Fitting a nanobody to an ArsR-type helix-turn-helix protein

A surface that mixes charged side chains, exposed backbone and small oily patches is an awkward thing to bind. A partner has to cover the oily parts while replacing the hydrogen bonds that the polar parts would otherwise make with water. That is the problem posed by this largely helical site on an HTH arsR-type domain-containing protein from Streptosporangiales.

The target sequence: MKDDEPYLLDDPDRLKALAHPMRRAMLTHLNVHGPATSTTLGELLGAKTGTTSYHLRQLEKYGFIEEIPERSTGRERWWRRAKVPRDLRLPTPDQVAPEDRAVLEEFHRVGYEEDRALFERFPAAYRADPGWARGSRGLARMTREELDAFYEEYIALLLRYSRPADEAPPDARPVHVRLFTLPADES

The starting binder, a 125-residue nanobody: DVQLVESGGGLVQPGGSLRLSCAASGFTDRFYALGWFRQAPGKEREFIGAIDVWMDDTYYADSEQGRFTISRDNSKNTLYLQMNSLRPEDTAVYYCAKLKERDLFIDSPEDYDYWGQGTLVTVSS

Modelled complex:
């Protein structure tokens, strides 16, 4: 099956399209809430129609969203997330050409800002509903080989639940999941 | 120092063509857009279109009817506006402008932080 194989997002043009917070916000909205209109997405950006249209065209051009033509009758255009590989991986700097590393750096800068903002929400979310907002703290002792195996087991676990809304139980909710590991003996 | 210098304006007959240039210099930004605007006598500045240099793609105002083409010479950082099938109502001062780095409000003139002095285009028989 195609979605059993890792797909490496190393195309510089696709990385460029996602190296901006407004386009990432549109994409996250579509992932979490399902299809949306240009009006809803423009309101998310606080943007005029032209700016909204430009960003939607960039996401569509690089294959991240698609229009829903049967819902786009009249004056409203409807958008949904395009199908993507379930196991989507980010390159390390040595997996991209030297001239494209600035693109990867900007892609990660935007992503790190999103991760910081998400974590800042966690304490209040945990107080409101600890059944849905959960955290864990731990220290592991691993060889590099053991960390590699742990990481692949984690991705496999995550992929069991990485299904589109129409393939999930009707009471399933979208849940943000993040994993970081960091050597504890370097600073 | 950012500099934007327009050239190529002048008098042209209706139905004619004109190519405007904008030499852009004095910055090292990677995430920016260069836009074309115009201002007819007694009217507000009107967005024509822009090129997003990061994405290497263009955007045109909805009011444009396919007569204008924006392009860029990558080697010289020069922006062009090719205007065809010109009409008397295209008479205006044409401005080149630079969007703030990392800003994506591409059709919002208030988000352009540098402007050229403008070049006059007159369409008259």
């Amino acid at each position: 099956m195609k979605d059993d194989e890792p797909y490496l997002l190393d195309d510089p043009d696709r990385l460029k399209a996602l190296a901006h917070p407004m386009r990432r916000a549109m994409l996250t909205h579509l992932n979490v809430h399902g299809p949306a209109t240009s009006t809803t997405l423009g309101e998310l950006l606080g943007a005029k129609t032209g700016t909204t249209s430009y960003h939607l065209r960039q996401l569509e051009k690089y294959g991240f969203i698609e229009e829903i033509p049967e819902r786009s009758t009249g004056r409203e255009r409807w958008w949904r997330r395009a199908k993507v590989p379930r196991d989507l991986r980010l390159p390390t700097p040595d997996q991209v050409a030297p001239e494209d590393r600035a693109v990867l750096e900007e892609f990660h800068r935007v992503g790190y800002e999103e991760d910081r903002a998400l974590f800042e929400r966690f304490p209040a979310a945990y107080r409101a509903d600890p059944g849905w907002a959960r955290g864990s703290r731990g220290l592991a002792r691993m060889t590099r080989e053991e960390l590699d195996a742990f990481y692949e087991e984690y991705i496999a676990l995550l992929l069991r639940y990485s299904r589109p809304a129409d393939e999930a139980p009707p009471d399933a909710r979208p849940v943000h999941v993040r994993l970081f590991t960091l050597p504890a003996d370097e600073s | 120092d950012v500099q934007l210098v327009e050239s190529g304006g002048g008098l042209v007959q209706p139905g004619g063509s004109l190519r405007l240039s904008c030499a852009a210099s004095g910055f090292t930004d990677r995430f920016y857009a260069l836009g074309w605007f115009r201002q007819a006598p007694g009217k507000e500045r009107e967005f024509i279109g822009a090129i997003d240099v990061w994405m290497d793609d263009t955007y045109y105002a909805d009011s444009e009817q396919g007569r204008f083409t924006i392009s860029r010479d990558n080697s010289k950082n020069t922006l062009y506006l090719q205007m065809n099938s010109l009409r008397p109502e295209d008479t205006a001062v044409y401005y080149c402008a630079k969007l703030k780095e990392r800003d994506l409000f591409i059709d919002s003139p208030e988000d352009y932080d540098y402007w050229g002095q403008g070049t006059l285009v007159t369409v008259s028989s």

Every structure and outcome here is a computer prediction, untested by experiment. Residues are numbered sequentially along each chain, not by an antibody scheme. Each mutant is made from the best design so far and compared with it.

The first mutant combines Met55→Phe in CDR2 with Phe105→Pro in CDR3, and is predicted to impair binding severely. In the starting design, Met55 lies against the target's Lys16, Ala17, Gln58 and Tyr62, while Phe105 covers its Met22 and Ala47. The mutant has no reliable bound position. A rigid ring may fit poorly where methionine can bend, or proline may distort CDR3.

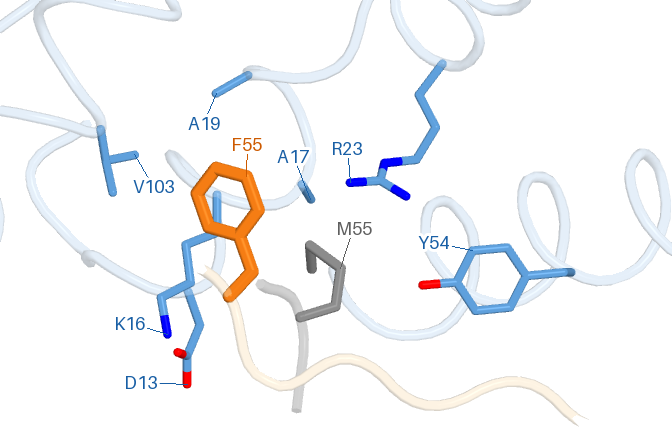
Met55→Phe, with the old side chain in gray, the new one in orange and target residues, including Lys16, Ala17 and Arg23, in blue. Throughout, dashed lines are the polar contacts of just the one model drawn; some don't hold up in repeat predictions, and the text doesn't count them.

Phe31→Arg in CDR1, Trp54→Leu in CDR2 and Leu104→Gln in CDR3 are together strongly disfavored by the calculation. Originally, Phe31 touches the target's Glu106, and Leu104 its His20 and His55. Trp54 rests on target Lys16 and Val103 and hydrogen bonds to the Lys16 backbone. No dependable complex emerges for the mutant, perhaps because it gives up nonpolar surface in all three loops.

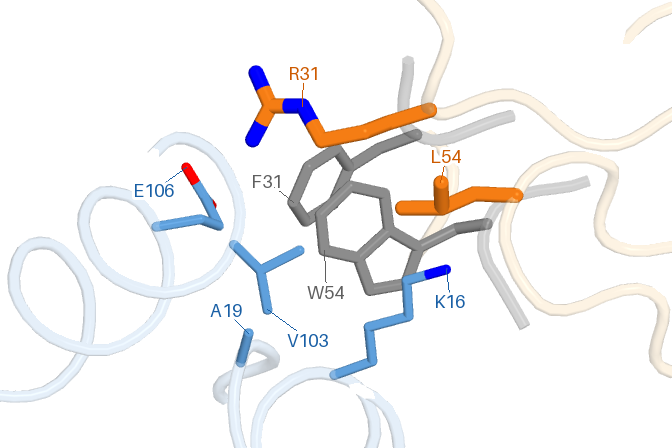
Trp54→Leu and Phe31→Arg, laid onto the earlier design's pose beside target Lys16, Val103 and Glu106.

With Met55→Val and Ile106→Val, the nanobody is expected to be a much weaker binder. Ile106, in CDR3, leans on the target's Tyr54 and bonds through its backbone to target Thr51. Both replacements are hydrophobic but shorter, so they may fall short of their partners, although the mutant's placement is too uncertain to show this.

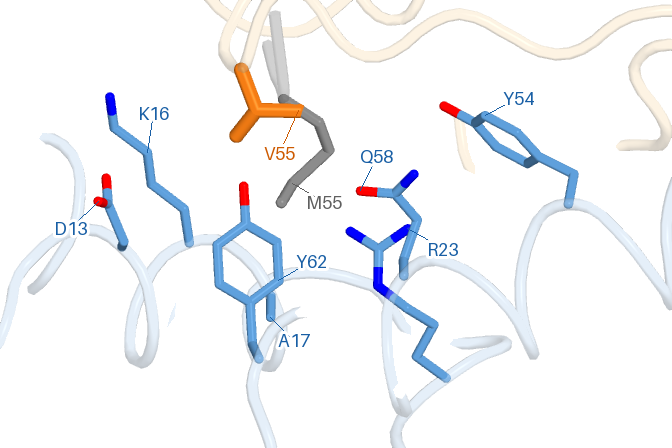
Met55→Val among target Lys16, Ala17, Gln58 and Tyr62.

Met55→Trp, Tyr59→Trp and Asp107→Asn are predicted to diminish binding sharply. Tyr59, in CDR2, lies on the target's Gly50 and Tyr54. Asp107, in CDR3, hydrogen bonds to the backbone of target Gly50 and Thr51 and to the threonine side chain. The mutant cannot be placed with confidence. Two bulky indoles could crowd the interface, and a neutral amide may hold backbone NH groups less firmly than a carboxylate does.

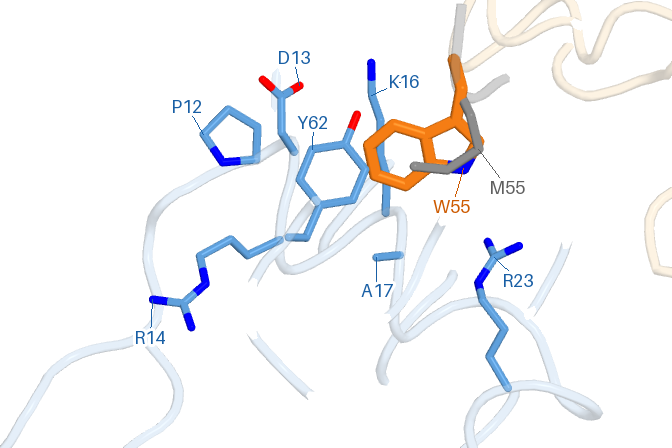
Met55→Trp near target Asp13, Lys16, Ala17 and Tyr62.

On its own, Trp54→Asn is predicted to be damaging. Changing this residue is enough to leave the binding geometry uncertain. Asparagine can still donate a hydrogen bond, but it probably lacks the reach and broad face that let tryptophan bond to the target's Lys16 backbone while also covering its Val103.

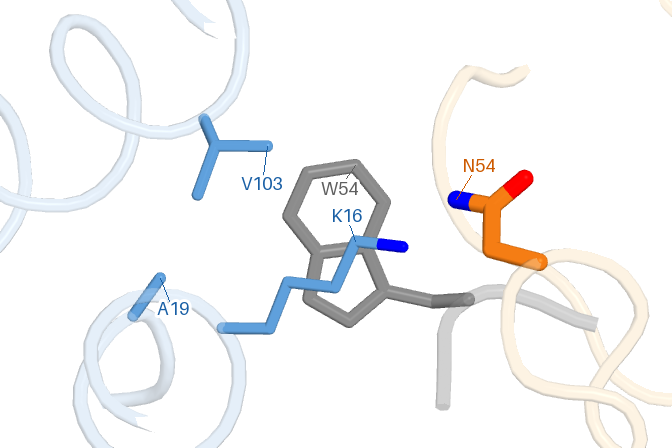
Trp54→Asn, superimposed on the earlier design's pose with target Lys16, Ala19 and Val103.

Pairing Phe31→Arg with Leu104→Tyr is predicted to be tolerated, with no real change in binding. Arg31 forms a salt bridge with the target's Glu106 and a hydrogen bond to its Ala19 backbone, but sits near the like charge of target Arg109. Tyr104 keeps a backbone bond to target His55 and shifts its packing from the histidines to target Pro21. The binder's Arg102 loses its backbone bond to target His20. Gains and losses may cancel, and the starting design stays in place.

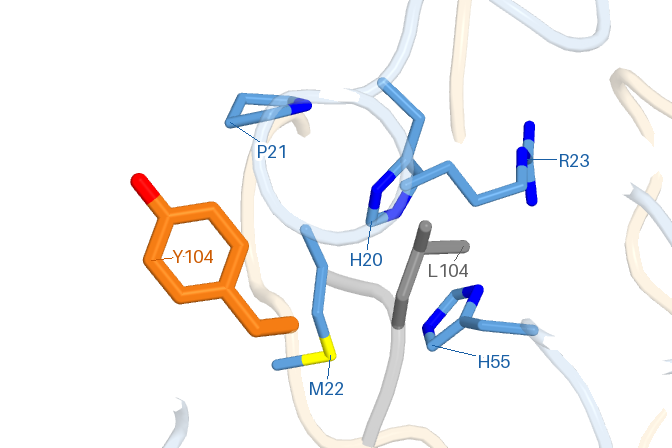
Leu104→Tyr beside target His20, Pro21 and His55.

The single mutation Phe31→Gln is predicted to improve binding. Where phenylalanine only rests against the target's Glu106, glutamine hydrogen bonds to both that residue and the target's Ala19 backbone. A neutral amide plausibly satisfies these polar groups without bringing another positive charge near target Arg109. Elsewhere, the binder's Met55 picks up a contact with target Arg23. Gln31 is carried forward.

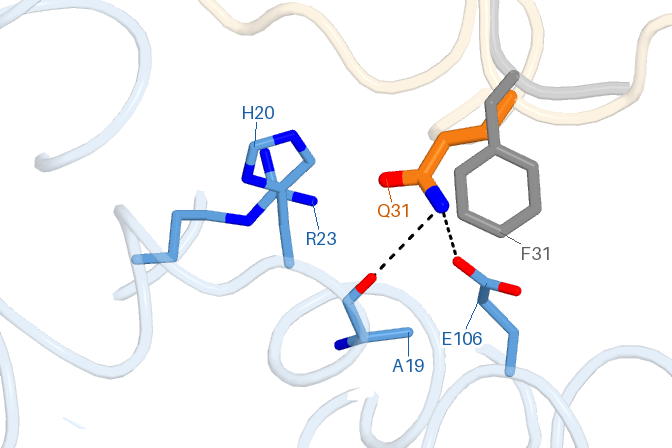
Phe31→Gln with target Ala19, His20, Arg23 and Glu106.

A mutant carrying Tyr59→Gly, Leu104→Phe and Phe105→Asp is expected to be a weaker binder. Gly59 gives up tyrosine's packing and its hydrogen bond to the target's Gly50 backbone. Phe104 still meets target His20 and His55, but without the backbone bond to the latter. Asp105 trades contact with target Met22 and Ala47 for a hydrogen bond to Thr51. Neither mutated CDR3 residue now covers Met22, which may be the cost, though no mutation is isolated.

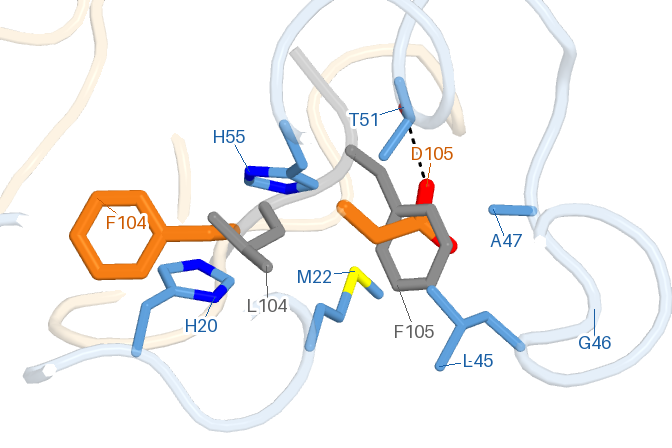
Leu104→Phe and Phe105→Asp near target His20, Met22, Ala47, Thr51 and His55.

The calculation heavily disfavors the combination of Gln31→Arg, Trp54→Leu and Arg102→Asp. Arg102, in CDR3, normally forms a salt bridge with the target's Glu106, despite lying close to its Arg109. Aspartate would set acid against acid, while leucine removes the indole from the same neighborhood. Either could matter, but there is no trustworthy complex to inspect.

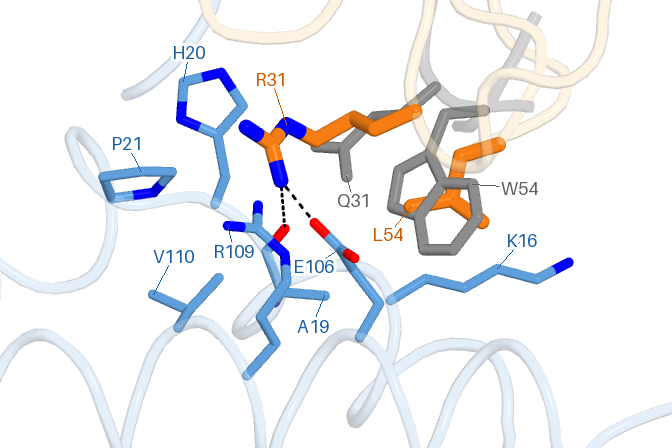
Trp54→Leu and Gln31→Arg with target Lys16, Ala19, Glu106 and Arg109.

Tyr59→Gly, Leu104→Tyr and the CDR3 mutation Ser108→Arg are jointly predicted to boost binding. Tyr104 spreads across the target's His20, Pro21 and Met22 and retains the backbone bond to its His55. Gly59 only grazes target Tyr54 and Arg57, and Arg108 hardly reaches target Gly46 and Lys48. The new tyrosine looks like the most direct contributor, though this mutant alone cannot establish that. All three mutations join Gln31 in the best design so far.

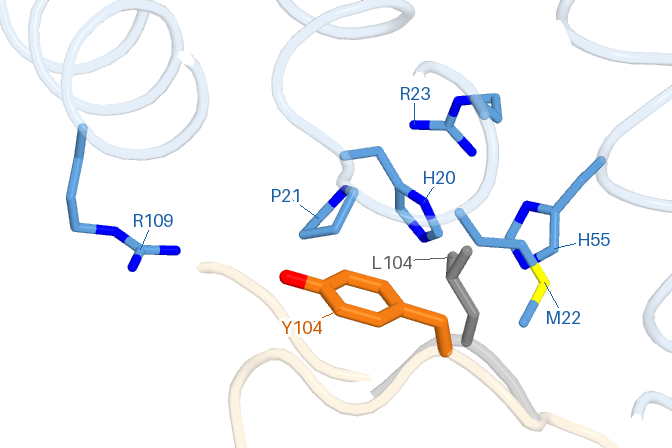
Leu104→Tyr alongside target His20, Pro21, Met22 and His55.

The reversal Tyr104→Leu is predicted to impair binding. Leucine touches the target's His20 and His55 and keeps the backbone bond, but leaves its Pro21 and Met22. The binder's Trp54 also loses its bond to the target's Lys16 backbone. Because nothing else is mutated, tyrosine itself earns credit in this background, probably for covering more of the patch. Tyr104 stays.

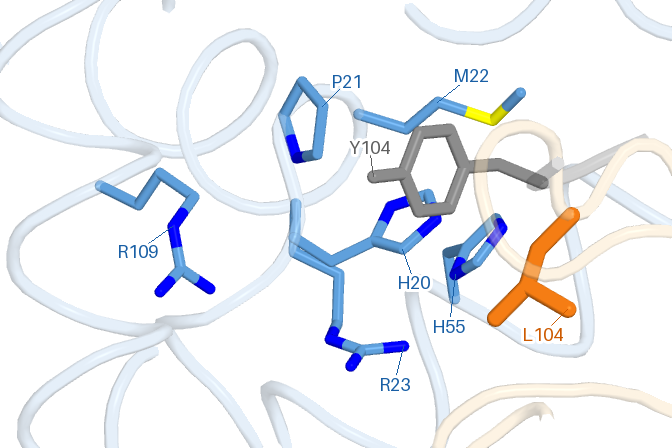
Tyr104→Leu with target His20, Pro21, Met22 and His55.

Met55→Phe together with Ile106→Thr is predicted to be highly damaging. Beforehand, Met55 fits among the target's Lys16, Ala17, Arg23 and Tyr62, and Ile106 sits on its Thr51 and Tyr54. Afterward, no convincing arrangement is found. Phenylalanine may be the wrong shape for that space, and threonine puts a hydroxyl into a largely nonpolar contact.

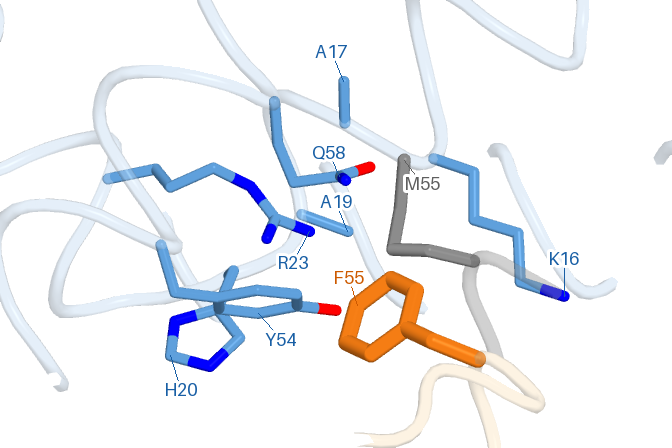
Met55→Phe near target Lys16, Ala17, Arg23 and Gln58.

Phe105→Met with Arg108→Ser is favored by the calculation. Met105 touches the same target residues as phenylalanine, Met22 and Ala47, while the restored Ser108 just brushes target Lys48. The binder's Tyr104 loses contact with target Pro21, so the contacts do not explain the gain. A flexible methionine might fit more closely, or removing a positive charge near the lysine might help. Both mutations are kept.

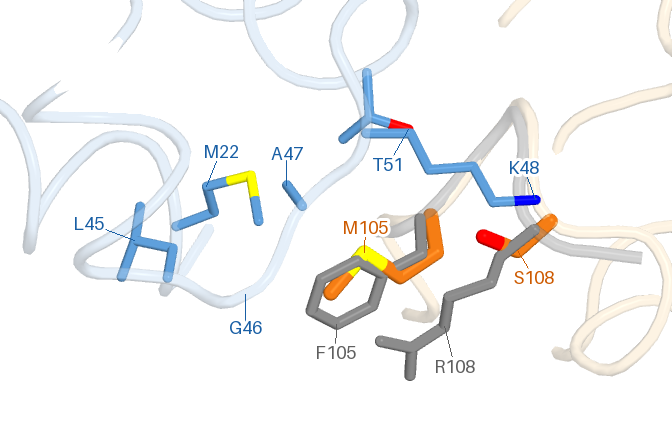
Phe105→Met and Arg108→Ser beside target Met22, Ala47 and Lys48.

Asp52→Tyr, in CDR2, is predicted to diminish binding greatly. Aspartate lies against the target's Tyr54 and hydrogen bonds to it, whereas the larger tyrosine scarcely makes contact. The effect spreads: the binder's Trp54 loses its packing and side-chain hydrogen bond with target Lys16, and Gln31 loses its bond to target Glu106. A small hydrogen bond acceptor here seems to help seat the surrounding loops.

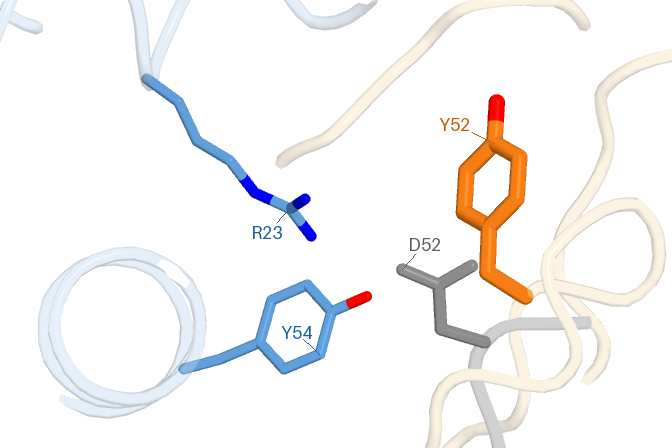
Asp52→Tyr with target Arg23 and Tyr54.

Combining Trp54→Ser, Asp57→Lys and Tyr104→Glu gives what is expected to be a far weaker binder. Asp57, in CDR2, forms salt bridges with the target's Arg57 and Lys61 and a hydrogen bond to its Gln58. The mutant settles into no clear binding mode, which is consistent with removing two aromatic contacts and pointing a lysine at a positive patch.

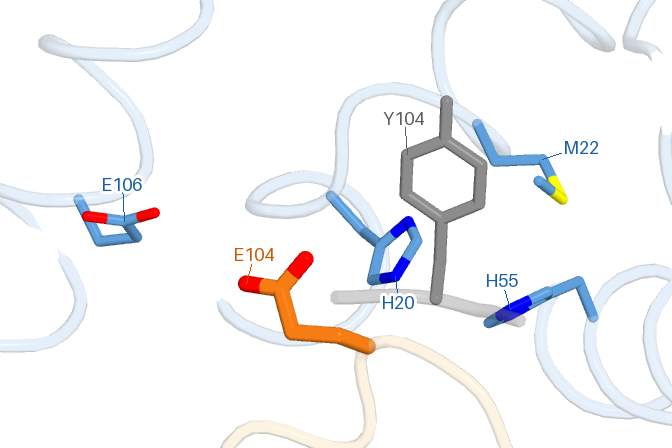
Tyr104→Glu near target His20, Met22, His55 and Glu106.

Arg30→Ile in CDR1, Asp57→Arg and Asp107→Glu are predicted to impair binding substantially. The nanobody shifts on the target. Ile30 reaches target Glu106, where arginine had only skimmed Ala102, but the binder's new Arg57 faces the like charge of target Lys61. Glu107 holds no lasting contact in place of aspartate's bonds to target Gly50 and Thr51. Charge repulsion and an overlong acid are both plausible causes.

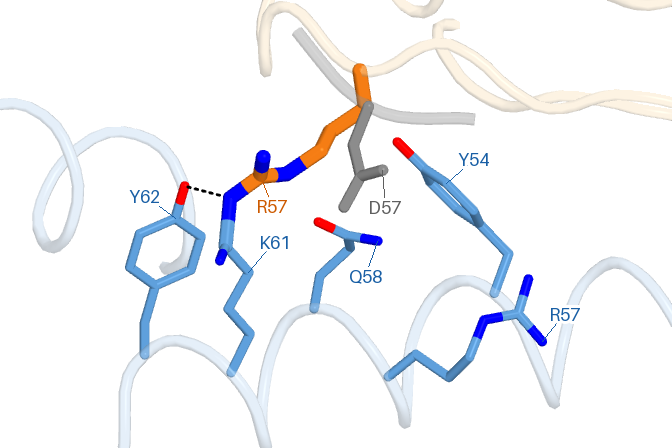
Asp57→Arg on the binder, with target Arg57, Gln58 and Lys61.

The best design overall carries Phe31→Gln, Tyr59→Gly, Leu104→Tyr and Phe105→Met, and is expected to be a much stronger binder than the start, with a confidently predicted interface.

Its sequence: DVQLVESGGGLVQPGGSLRLSCAASGFTDRQYALGWFRQAPGKEREFIGAIDVWMDDTGYADSEQGRFTISRDNSKNTLYLQMNSLRPEDTAVYYCAKLKERDYMIDSPEDYDYWGQGTLVTVSS

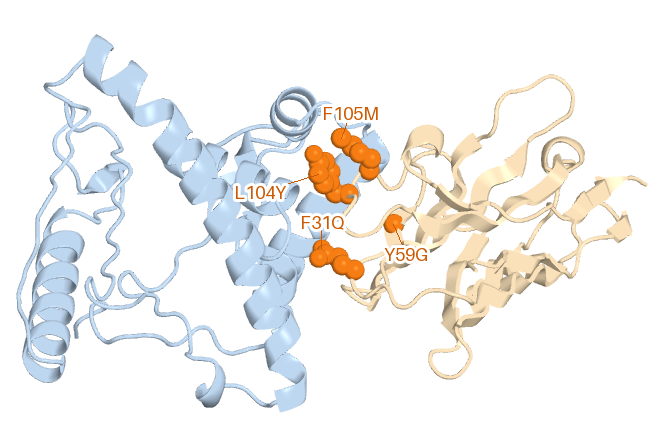
The whole final complex, with the target in pale blue, the binder in pale orange and the side chains that differ from the start as orange spheres.

Against this target, the predictions favor aromatic packing surrounded by well-matched polar groups. The clearest evidence comes from single mutations in the binder. These support a neutral amide at 31 for target Glu106, a small acid at 52 for target Tyr54, tryptophan at 54 across target Lys16 and Val103, and tyrosine at 104 over target His20, Met22 and His55.

Combined mutations suggest, less directly, a flexible methionine at binder position 55, hydrophobic methionine and isoleucine at 105 and 106, and arginine at 102 opposite target Glu106. They also favor aspartates at 57, facing the target's Arg57 and Lys61, and at 107, against the backbone of its Gly50 and Thr51. Binder positions 59 and 108 can be small. The calculations argue against shrinking Trp54 or putting a bulky ring at 52 and, more tentatively, against reshaping Met55, placing a positive charge at 57 or replacing Asp107 even with a close chemical relative.